# Fitting a nanobody to an SH3 domain-containing protein

A surface that mixes charged and oily groups poses a chemical problem. A binder can pair charges and form hydrogen bonds, at the cost of stripping water from polar atoms, or it can bury hydrocarbon, provided the shapes fit. The target here, an SH3 domain-containing protein from Oscillatoriales, offers arginine, lysine and glutamate alongside methionine, leucine and tryptophan.

Target sequence: MPQPKIYPHIIPAILAAYTILSSAALANQPPPPDAKGRFYNIDWPTWRVVDRDPRGLNCRRGPGINHSIVTRLRLMTLLTPVTPRRLEVDKDGDPWMEVRLSNGGSCFISANTWYVMPSWEEQGRR

Starting nanobody: QVQLQESGGGLVQAGGSLRLSCAASGSSSKPDIMGWYRQAPGKQRELVAHSVLGGKTIYADSVKGRFTISRDNAKNTVYLQMNSLKPEDTAVYYCNALIYTRRVGAQEYWGQGTQVTVSS

Co-folded model of the target and the binder:
């Protein structure tokens, strides 16, 4: 009696297809911060400002608070890290990410959950 | 520990309305930002609307004038009233919350999603 190919092939194929889709969605997850909220891995295409300061998030010429402010970024502004040199660590060991500006320039923001979080919104956009 | 529970999705005719709800539980802090994202098959997840506690609402251009976000802060619940629905609004709608803590700043939470299907 031939085994119904539908049952074994459908069940493994459904699980494999579901697993592949689920694994792809799970594998494409934003990098987590460390226990102090710091991002030492910024390999994600789009980020957003989560700094609640009404004056905005300072974006600086270099990695660290000792660098001059280029601009201020409003809460929920979407950001794209530059490449290469997307992450720099300052003298205190704190991570900073360099982000693109719309005018073609760039600046650095502190890369932690007080200021920035990964975003799903602009995957695949420039 | 923090959980977001969506409800209110379903099948609706074009031009119709739906109201989505999302309740946040398991947090001692009120969410600073609650909102909605959506993802259609084969497309990227996109912002629909955010509501900032004590602040402004933000909408995607594609839904302005048709969708309204509101909050019930006593219940840690956000609502999305969706009017004049179009087939292009068909997607899984995800609730999102940002909760700020003293130790680590912002933490982000997602619901499991609710399907909205708009038939022509």
């Amino acid at each position: 009696m031939p085994q119904p190919k539908i049952y074994p092939h459908i069940i493994p194929a459904i699980l494999a297809a579901y697993t592949i889709l689920s694994s792809a969605a799970l594998a494409n997850q934003p990098p987590p911060p460390d226990a102090k909220g710091r991002f030492y891995n910024i390999d994600w295409p789009t980020w957003r400002v989560v700094d609640r300061d009404p004056r905005g998030l300072n974006c600086r010429r270099g990695p660290g608070i000792n660098h001059s402010i280029v601009t201020r970024l409003r809460l929920m502004t979407l950001l794209t890290p530059v490449t290469p040199r997307r992450l720099e660590v300052d003298k205190d060991g704190d991570p900073w990410m360099e982000v693109r500006l719309s005018n073609g320039g760039s600046c650095f923001i502190s890369a932690n959950t007080w200021y920035v979080m990964p975003s799903w919104e602009e995957q695949g956009r420039r | 520990q923090v959980q977001l529970q969506e409800s209110g999705g379903g099948l609706v005719q074009a031009g119709g309305s739906l109201r989505l709800s999302c309740a946040a539980s398991g947090s001692s802090s009120k969410p600073d930002i609650m909102g909605w994202y959506r993802q259609a098959p084969g497309k990227q997840r996109e912002l629909v609307a955010h509501s900032v506690l004590g602040g402004k609402t933000i909408y995607a251009d594609s839904v302005k004038g048709r969708f309204t976000i509101s909050r019930d802060n006593a219940k840690n619940t956000v609502y999305l009233q969706m009017n004049s629905l179009k087939p292009e609004d068909t997607a899984v709608y995800y609730c999102n919350a940002l909760i700020y803590t003293r130790r680590v700043g912002a933490q982000e939470y997602w619901g499991q999603g609710t399907q909205v299907t708009v038939s022509s």

All structures and binding outcomes described here are predicted by computation, and none is measured in a laboratory. Residues are numbered sequentially along each chain, without an antibody numbering scheme. Each candidate is compared with the parent, the best design so far, and replaces it only by scoring above it.

## CDR3 beside target Thr113

Binder Val104 makes a backbone hydrogen bond to target Thr113. How does Val104Leu fare?

Result: The candidate scores level with the parent and is set aside. Leu104 keeps the hydrogen bond and reaches target Lys36. Elsewhere, binder Glu108 meets target Met117, while binder Ile58 leaves target Met76. The longer side chain seems to fit without offering a net gain.

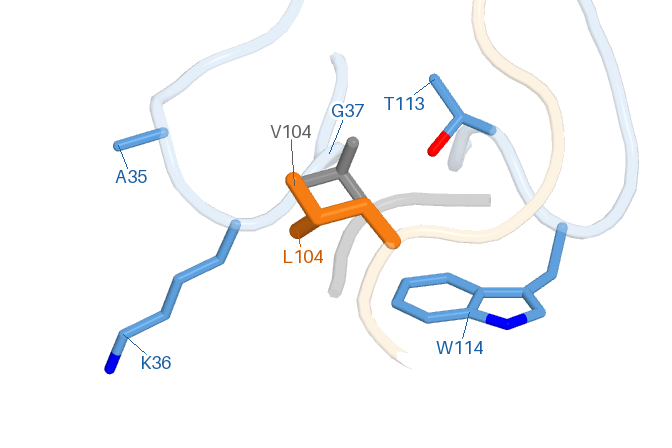
Val104Leu, with the old side chain in gray, the new one in orange and target residues, including Lys36 and Thr113, in blue. The close-ups each come from a single predicted structure, whose polar contacts are dashed; the text follows the consensus of the predictions, so the two can differ.

What happens with Val104Pro, which puts a ring into the same residue bonded to target Thr113?

Result: It scores below the parent, so valine stays. Pro104 lies against target Lys36 and Gly37, and the backbone bond survives. The contacts do not explain the drop, though proline's restricted backbone may strain the loop.

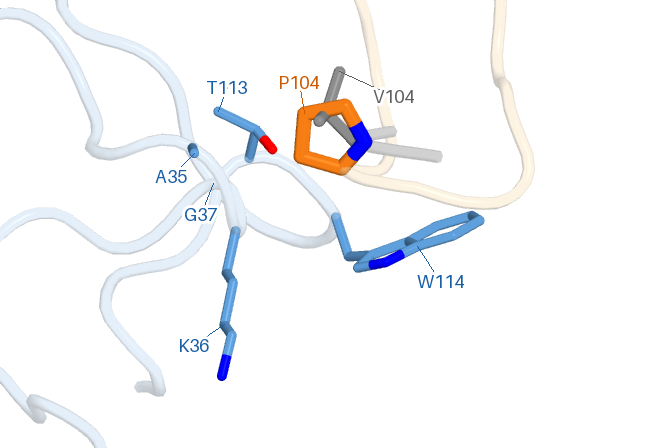
Val104Pro near target Lys36, Gly37 and Thr113.

Binder Gly105 only grazes target Thr113 and Trp114. What does Gly105His do?

Result: This candidate scores far below the parent and is dropped. No reliable bound arrangement is predicted, so there are no new contacts to interpret. One possibility is that the loop has no room for a ring here.

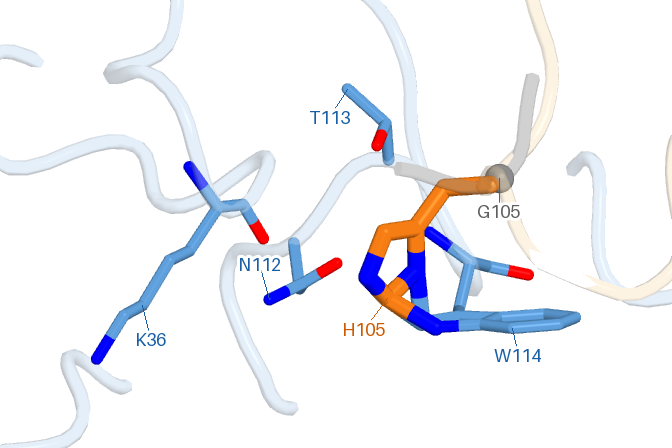
Gly105His with target Lys36, Asn112, Thr113 and Trp114.

## Around target Arg52 and Trp114

In CDR1, binder Asp32 rests against target Arg52 and forms a salt bridge with it. How does Asp32Leu compare?

Result: It scores above the parent and takes its place. Leu32 touches target Arg52 and Leu75, and the nanobody shifts. Binder Val52 now meets target Met76, binder Leu98 meets target Met117, and binder Tyr100 meets target Trp114. Binder Ala106 leaves target Val50, and binder Glu108 loses its salt bridge to target Arg48.

Arginine has a hydrocarbon stem as well as a charged tip. Covering that stem and the nearby leucine may be worth more than an ion pair that competes with water, although the shift could also contribute.

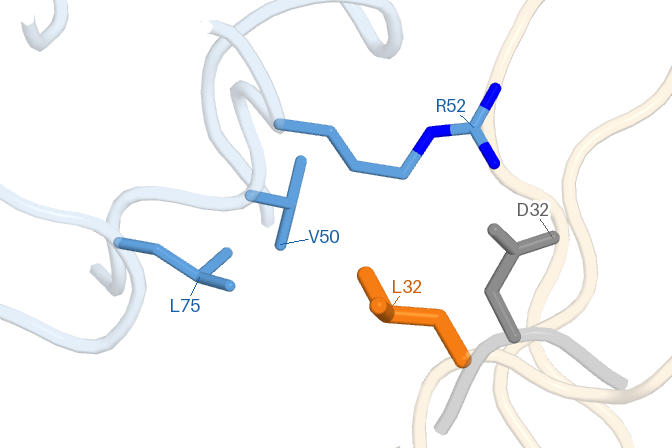
Asp32Leu beside target Val50, Arg52 and Leu75.

In this parent, binder Gly105 still brushes target Thr113 and Trp114. What follows from adding a methyl group through Gly105Ala?

Result: The candidate scores far below the parent, and glycine is retained. Ala105 presses on target Trp114 and the binder moves. Although binder Ala106 regains target Val50, binder Leu32 loses target Arg52, binder Tyr100 stops resting on target Trp114, and binder Val104 loses its bond to target Thr113. Even a methyl group appears to disturb how the loop sits.

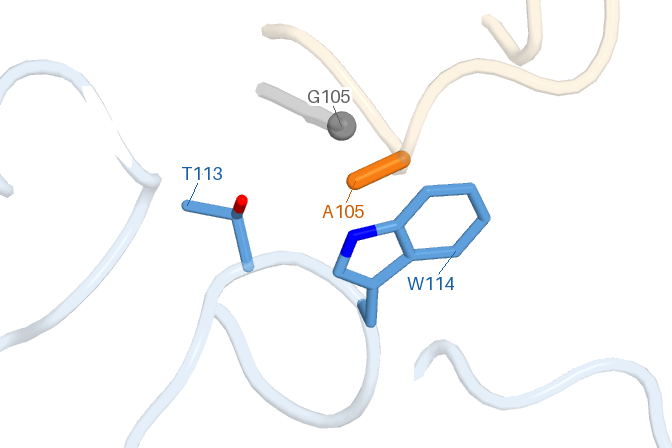
Gly105Ala next to target Thr113 and Trp114.

Binder Tyr100 lies against target Arg52 and Trp114 and hydrogen bonds to the backbone of target Val50 and Trp114. What is the effect of Tyr100Phe, which removes its hydroxyl?

Result: Scoring above the parent, this candidate is carried forward. Phe100 lacks the hydrogen bonds but nestles among target Val50, Arg52 and Trp114. The hydroxyl's bonds may not have repaid the cost of removing it from water, whereas a plain ring suits these largely nonpolar surroundings.

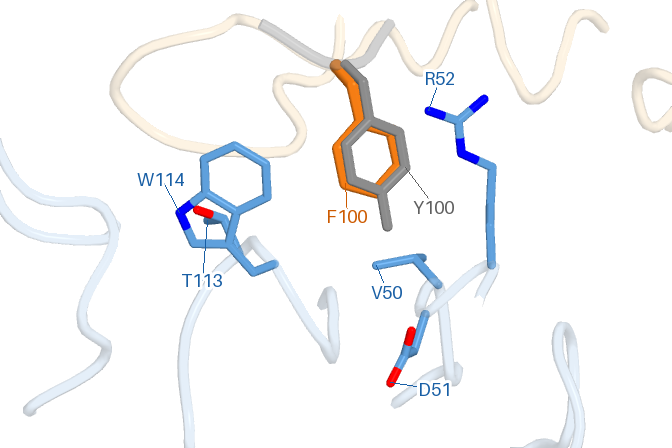
Tyr100Phe among target Val50, Arg52 and Trp114.

Binder Arg103 makes only glancing contact with target Trp114. Does Arg103Ser change the picture?

Result: The two designs score about the same, so arginine remains. Ser103 likewise just skims target Trp114, suggesting that neither length nor charge matters much at this position.

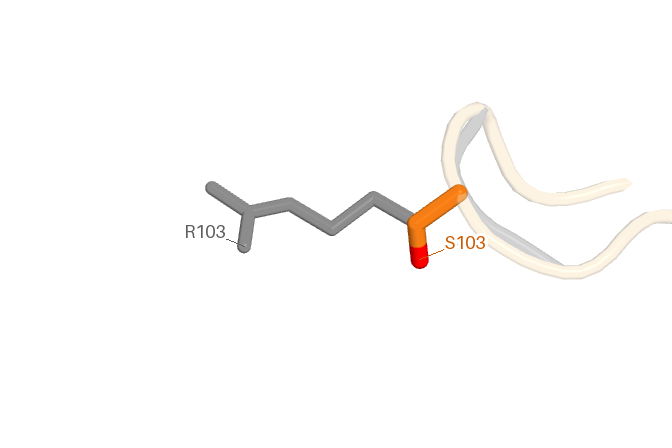
Arg103Ser, with no target residue close enough to be drawn.

## The patch at target Leu75 and Met76

In CDR2, binder Lys56 has no consistent contact with the target. Where does Lys56Leu land?

Result: It scores above the parent and is adopted. Leu56 settles against target Met76, and binder His50 and Ile58 regain contact with that residue. Methionine is flexible and nonpolar, so leucine probably helps enclose it in a way that charged lysine does not.

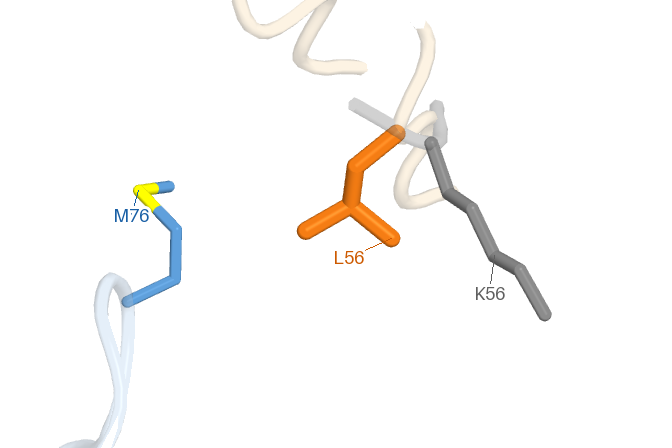
Lys56Leu beside target Met76.

Binder Leu32 touches target Arg52 and Leu75. How does the aromatic substitution Leu32Tyr perform?

Result: Tyrosine scores below leucine, which stays. Tyr32 touches the same target residues, and binder Ala106 gains contact with target Thr113. These contacts do not account for the decline; perhaps the rigid, polar-tipped ring fits less well.

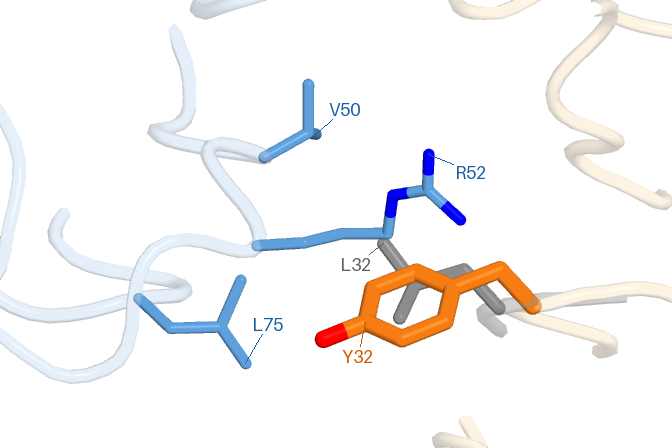
Leu32Tyr with target Val50, Arg52 and Leu75.

## CDR3 across target Val50, Trp114 and Met117

Binder Phe100 sits among target Val50, Arg52 and Trp114. What comes of Phe100Trp?

Result: It scores on a par with the parent, and phenylalanine is kept. Trp100 holds on to target Arg52 and Trp114 and hydrogen bonds to the latter's backbone. It loses target Val50, however, and binder Val104 leaves target Lys36. The gains and losses plausibly cancel.

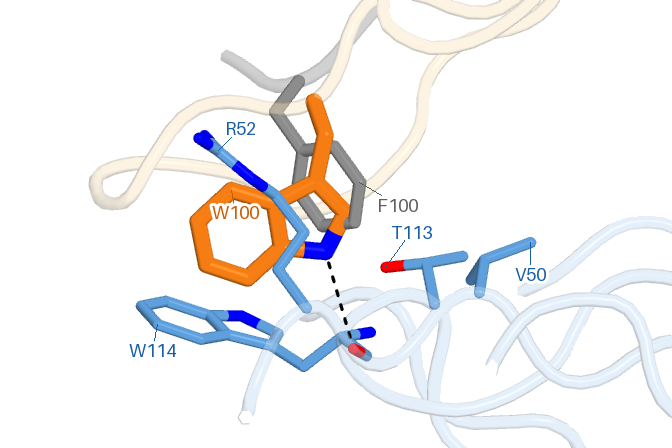
Phe100Trp near target Val50, Arg52 and Trp114.

Binder Gly105 remains in faint contact with target Thr113 and Trp114. How does Gly105Ala fare now that the parent carries Phe100 and Leu56?

Result: Again it scores far below the parent and is discarded. Ala105 contacts target Thr113 and Trp114, but binder Phe100 loses target Val50, and binder Val104 loses both target Lys36 and its bond to target Thr113. That bond breaks in both backgrounds, which points to a local problem with loop geometry.

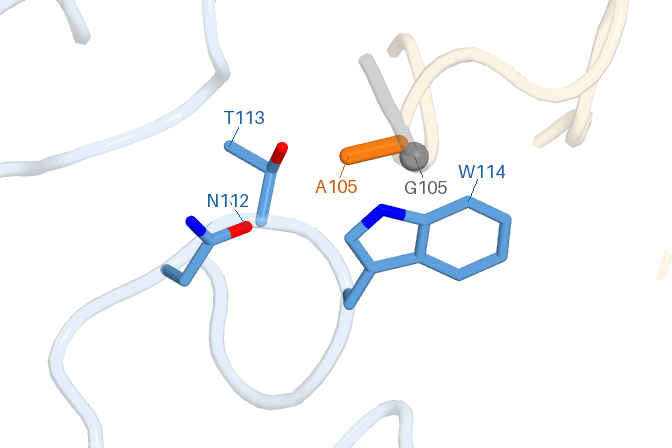
Gly105Ala with target Asn112, Thr113 and Trp114.

Binder Leu98 spans target Val50 and Met117. What does Leu98Phe bring?

Result: The candidate scores about level, leaving the parent unchanged. Phe98 keeps target Met117 but not Val50, while binder Tyr37 gains a hydrogen bond to target Arg48. The larger hydrophobic group appears to rearrange contacts without improving the overall fit.

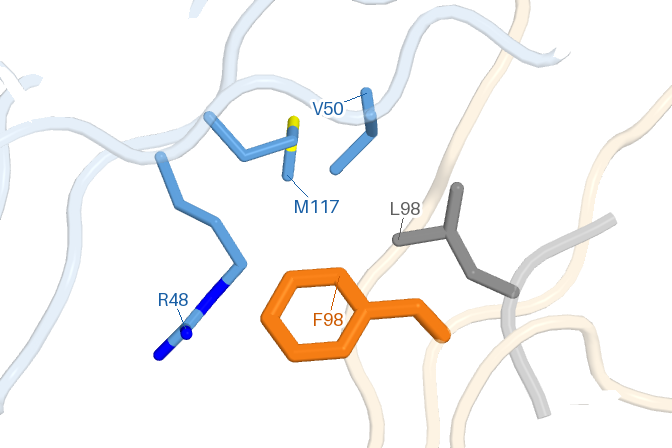
Leu98Phe near target Arg48, Val50 and Met117.

## The loops facing target Lys36 and Arg52

Binder Val104 leans on target Lys36 while its backbone bonds to target Thr113. What happens when Val104Asp introduces a negative charge?

Result: It scores far below the parent and is not kept. The prediction finds no dependable placement for the binder. Since leucine is tolerated here and proline is less favorable, the position may need both a nonpolar side chain and an unstrained backbone. A nearby lysine does not guarantee a useful salt bridge.

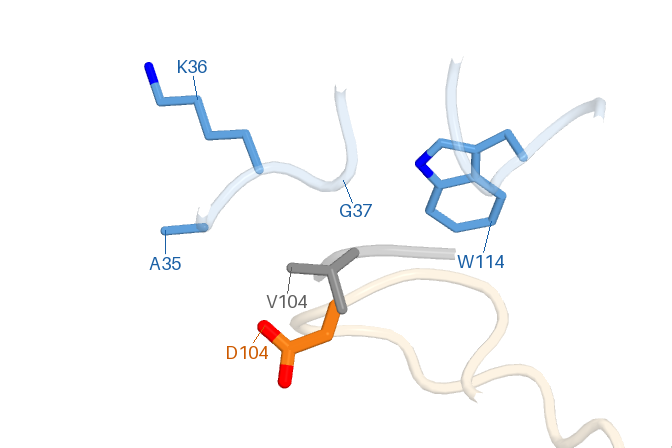
Val104Asp laid onto the parent's pose, near target Lys36, Gly37 and Trp114.

Binder Leu32 lies against target Arg52 and Leu75. How does Leu32Asp, a return to the starting residue, compare?

Result: The reversal scores far below the parent, so leucine is retained. Asp32 restores the salt bridge to target Arg52 but loses target Leu75, and binder Ile33 and Val52 come away from target Met76. Binder Tyr37 and Glu108 regain polar links to target Arg48, and binder Leu47 trades its packing against target Glu121 for a backbone hydrogen bond. As in the forward substitution, nonpolar coverage seems to outweigh these polar pairings.

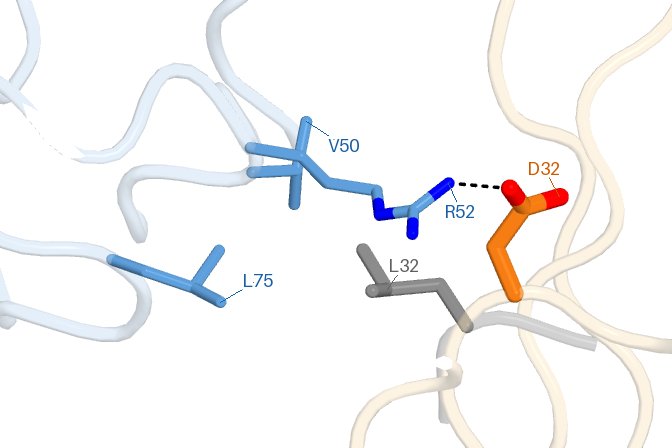
Leu32Asp beside target Val50, Arg52 and Leu75.

Binder Gly105 scarcely meets target Thr113 and Trp114. What is the effect of Gly105Leu?

Result: This candidate scores far below the parent and is dropped. Leu105 reaches target Lys36 and Trp114 as the binder shifts. Binder Val104 loses target Lys36 and its bond to target Thr113. Binder Ala106 now touches Thr113 and bonds to it differently, giving up their backbone-to-backbone link. Histidine, alanine and leucine all fare badly, so the loop probably depends on glycine's small size or its unusual backbone freedom.

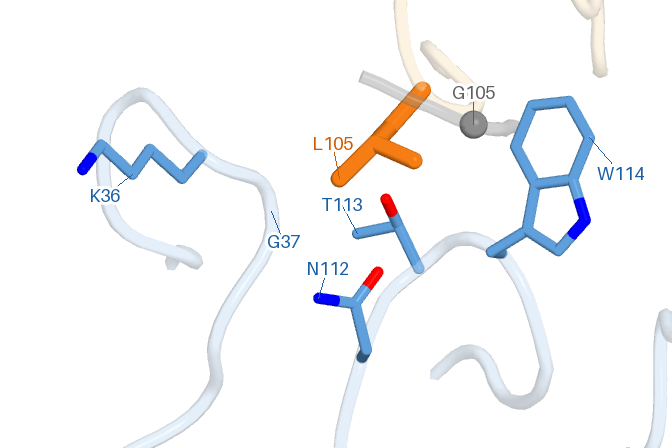
Gly105Leu among target Lys36, Thr113 and Trp114.

## The whole interface

The best design is Asp32Leu/Lys56Leu/Tyr100Phe. It scores far above the starting nanobody, and its interface is predicted with confidence.

Final sequence: QVQLQESGGGLVQAGGSLRLSCAASGSSSKPLIMGWYRQAPGKQRELVAHSVLGGLTIYADSVKGRFTISRDNAKNTVYLQMNSLKPEDTAVYYCNALIFTRRVGAQEYWGQGTQVTVSS

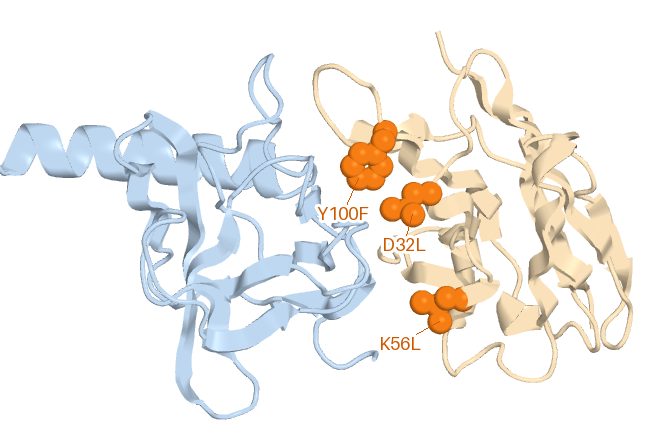
The final complex, with the target in pale blue, the binder in pale orange and the side chains of Asp32Leu/Lys56Leu/Tyr100Phe as orange spheres.

The predictions favor a binder that covers this target's nonpolar patches. At binder position 32, leucine suits target Arg52 and Leu75 better than aspartate or tyrosine does. Binder Leu56 joins Ile33, His50, Val52 and Ile58 around target Met76. Binder position 100 favors an aromatic ring without a hydroxyl against target Arg52 and Trp114, with phenylalanine and tryptophan about equal. Either leucine or phenylalanine serves at position 98, over target Met117. In the framework, binder Tyr37 and Trp110 contact target Trp120 and binder Leu47 contacts target Glu121, though no candidate tests their importance.

The predictions also favor keeping the backbone bonds from binder Val104 and Ala106 to target Thr113, with valine or leucine at position 104 and glycine at 105. Position 103 accepts arginine or serine alike. The choices to avoid are a side chain at 105, proline at 104, and aspartate at 32 or 104, however inviting the neighboring positive charges look.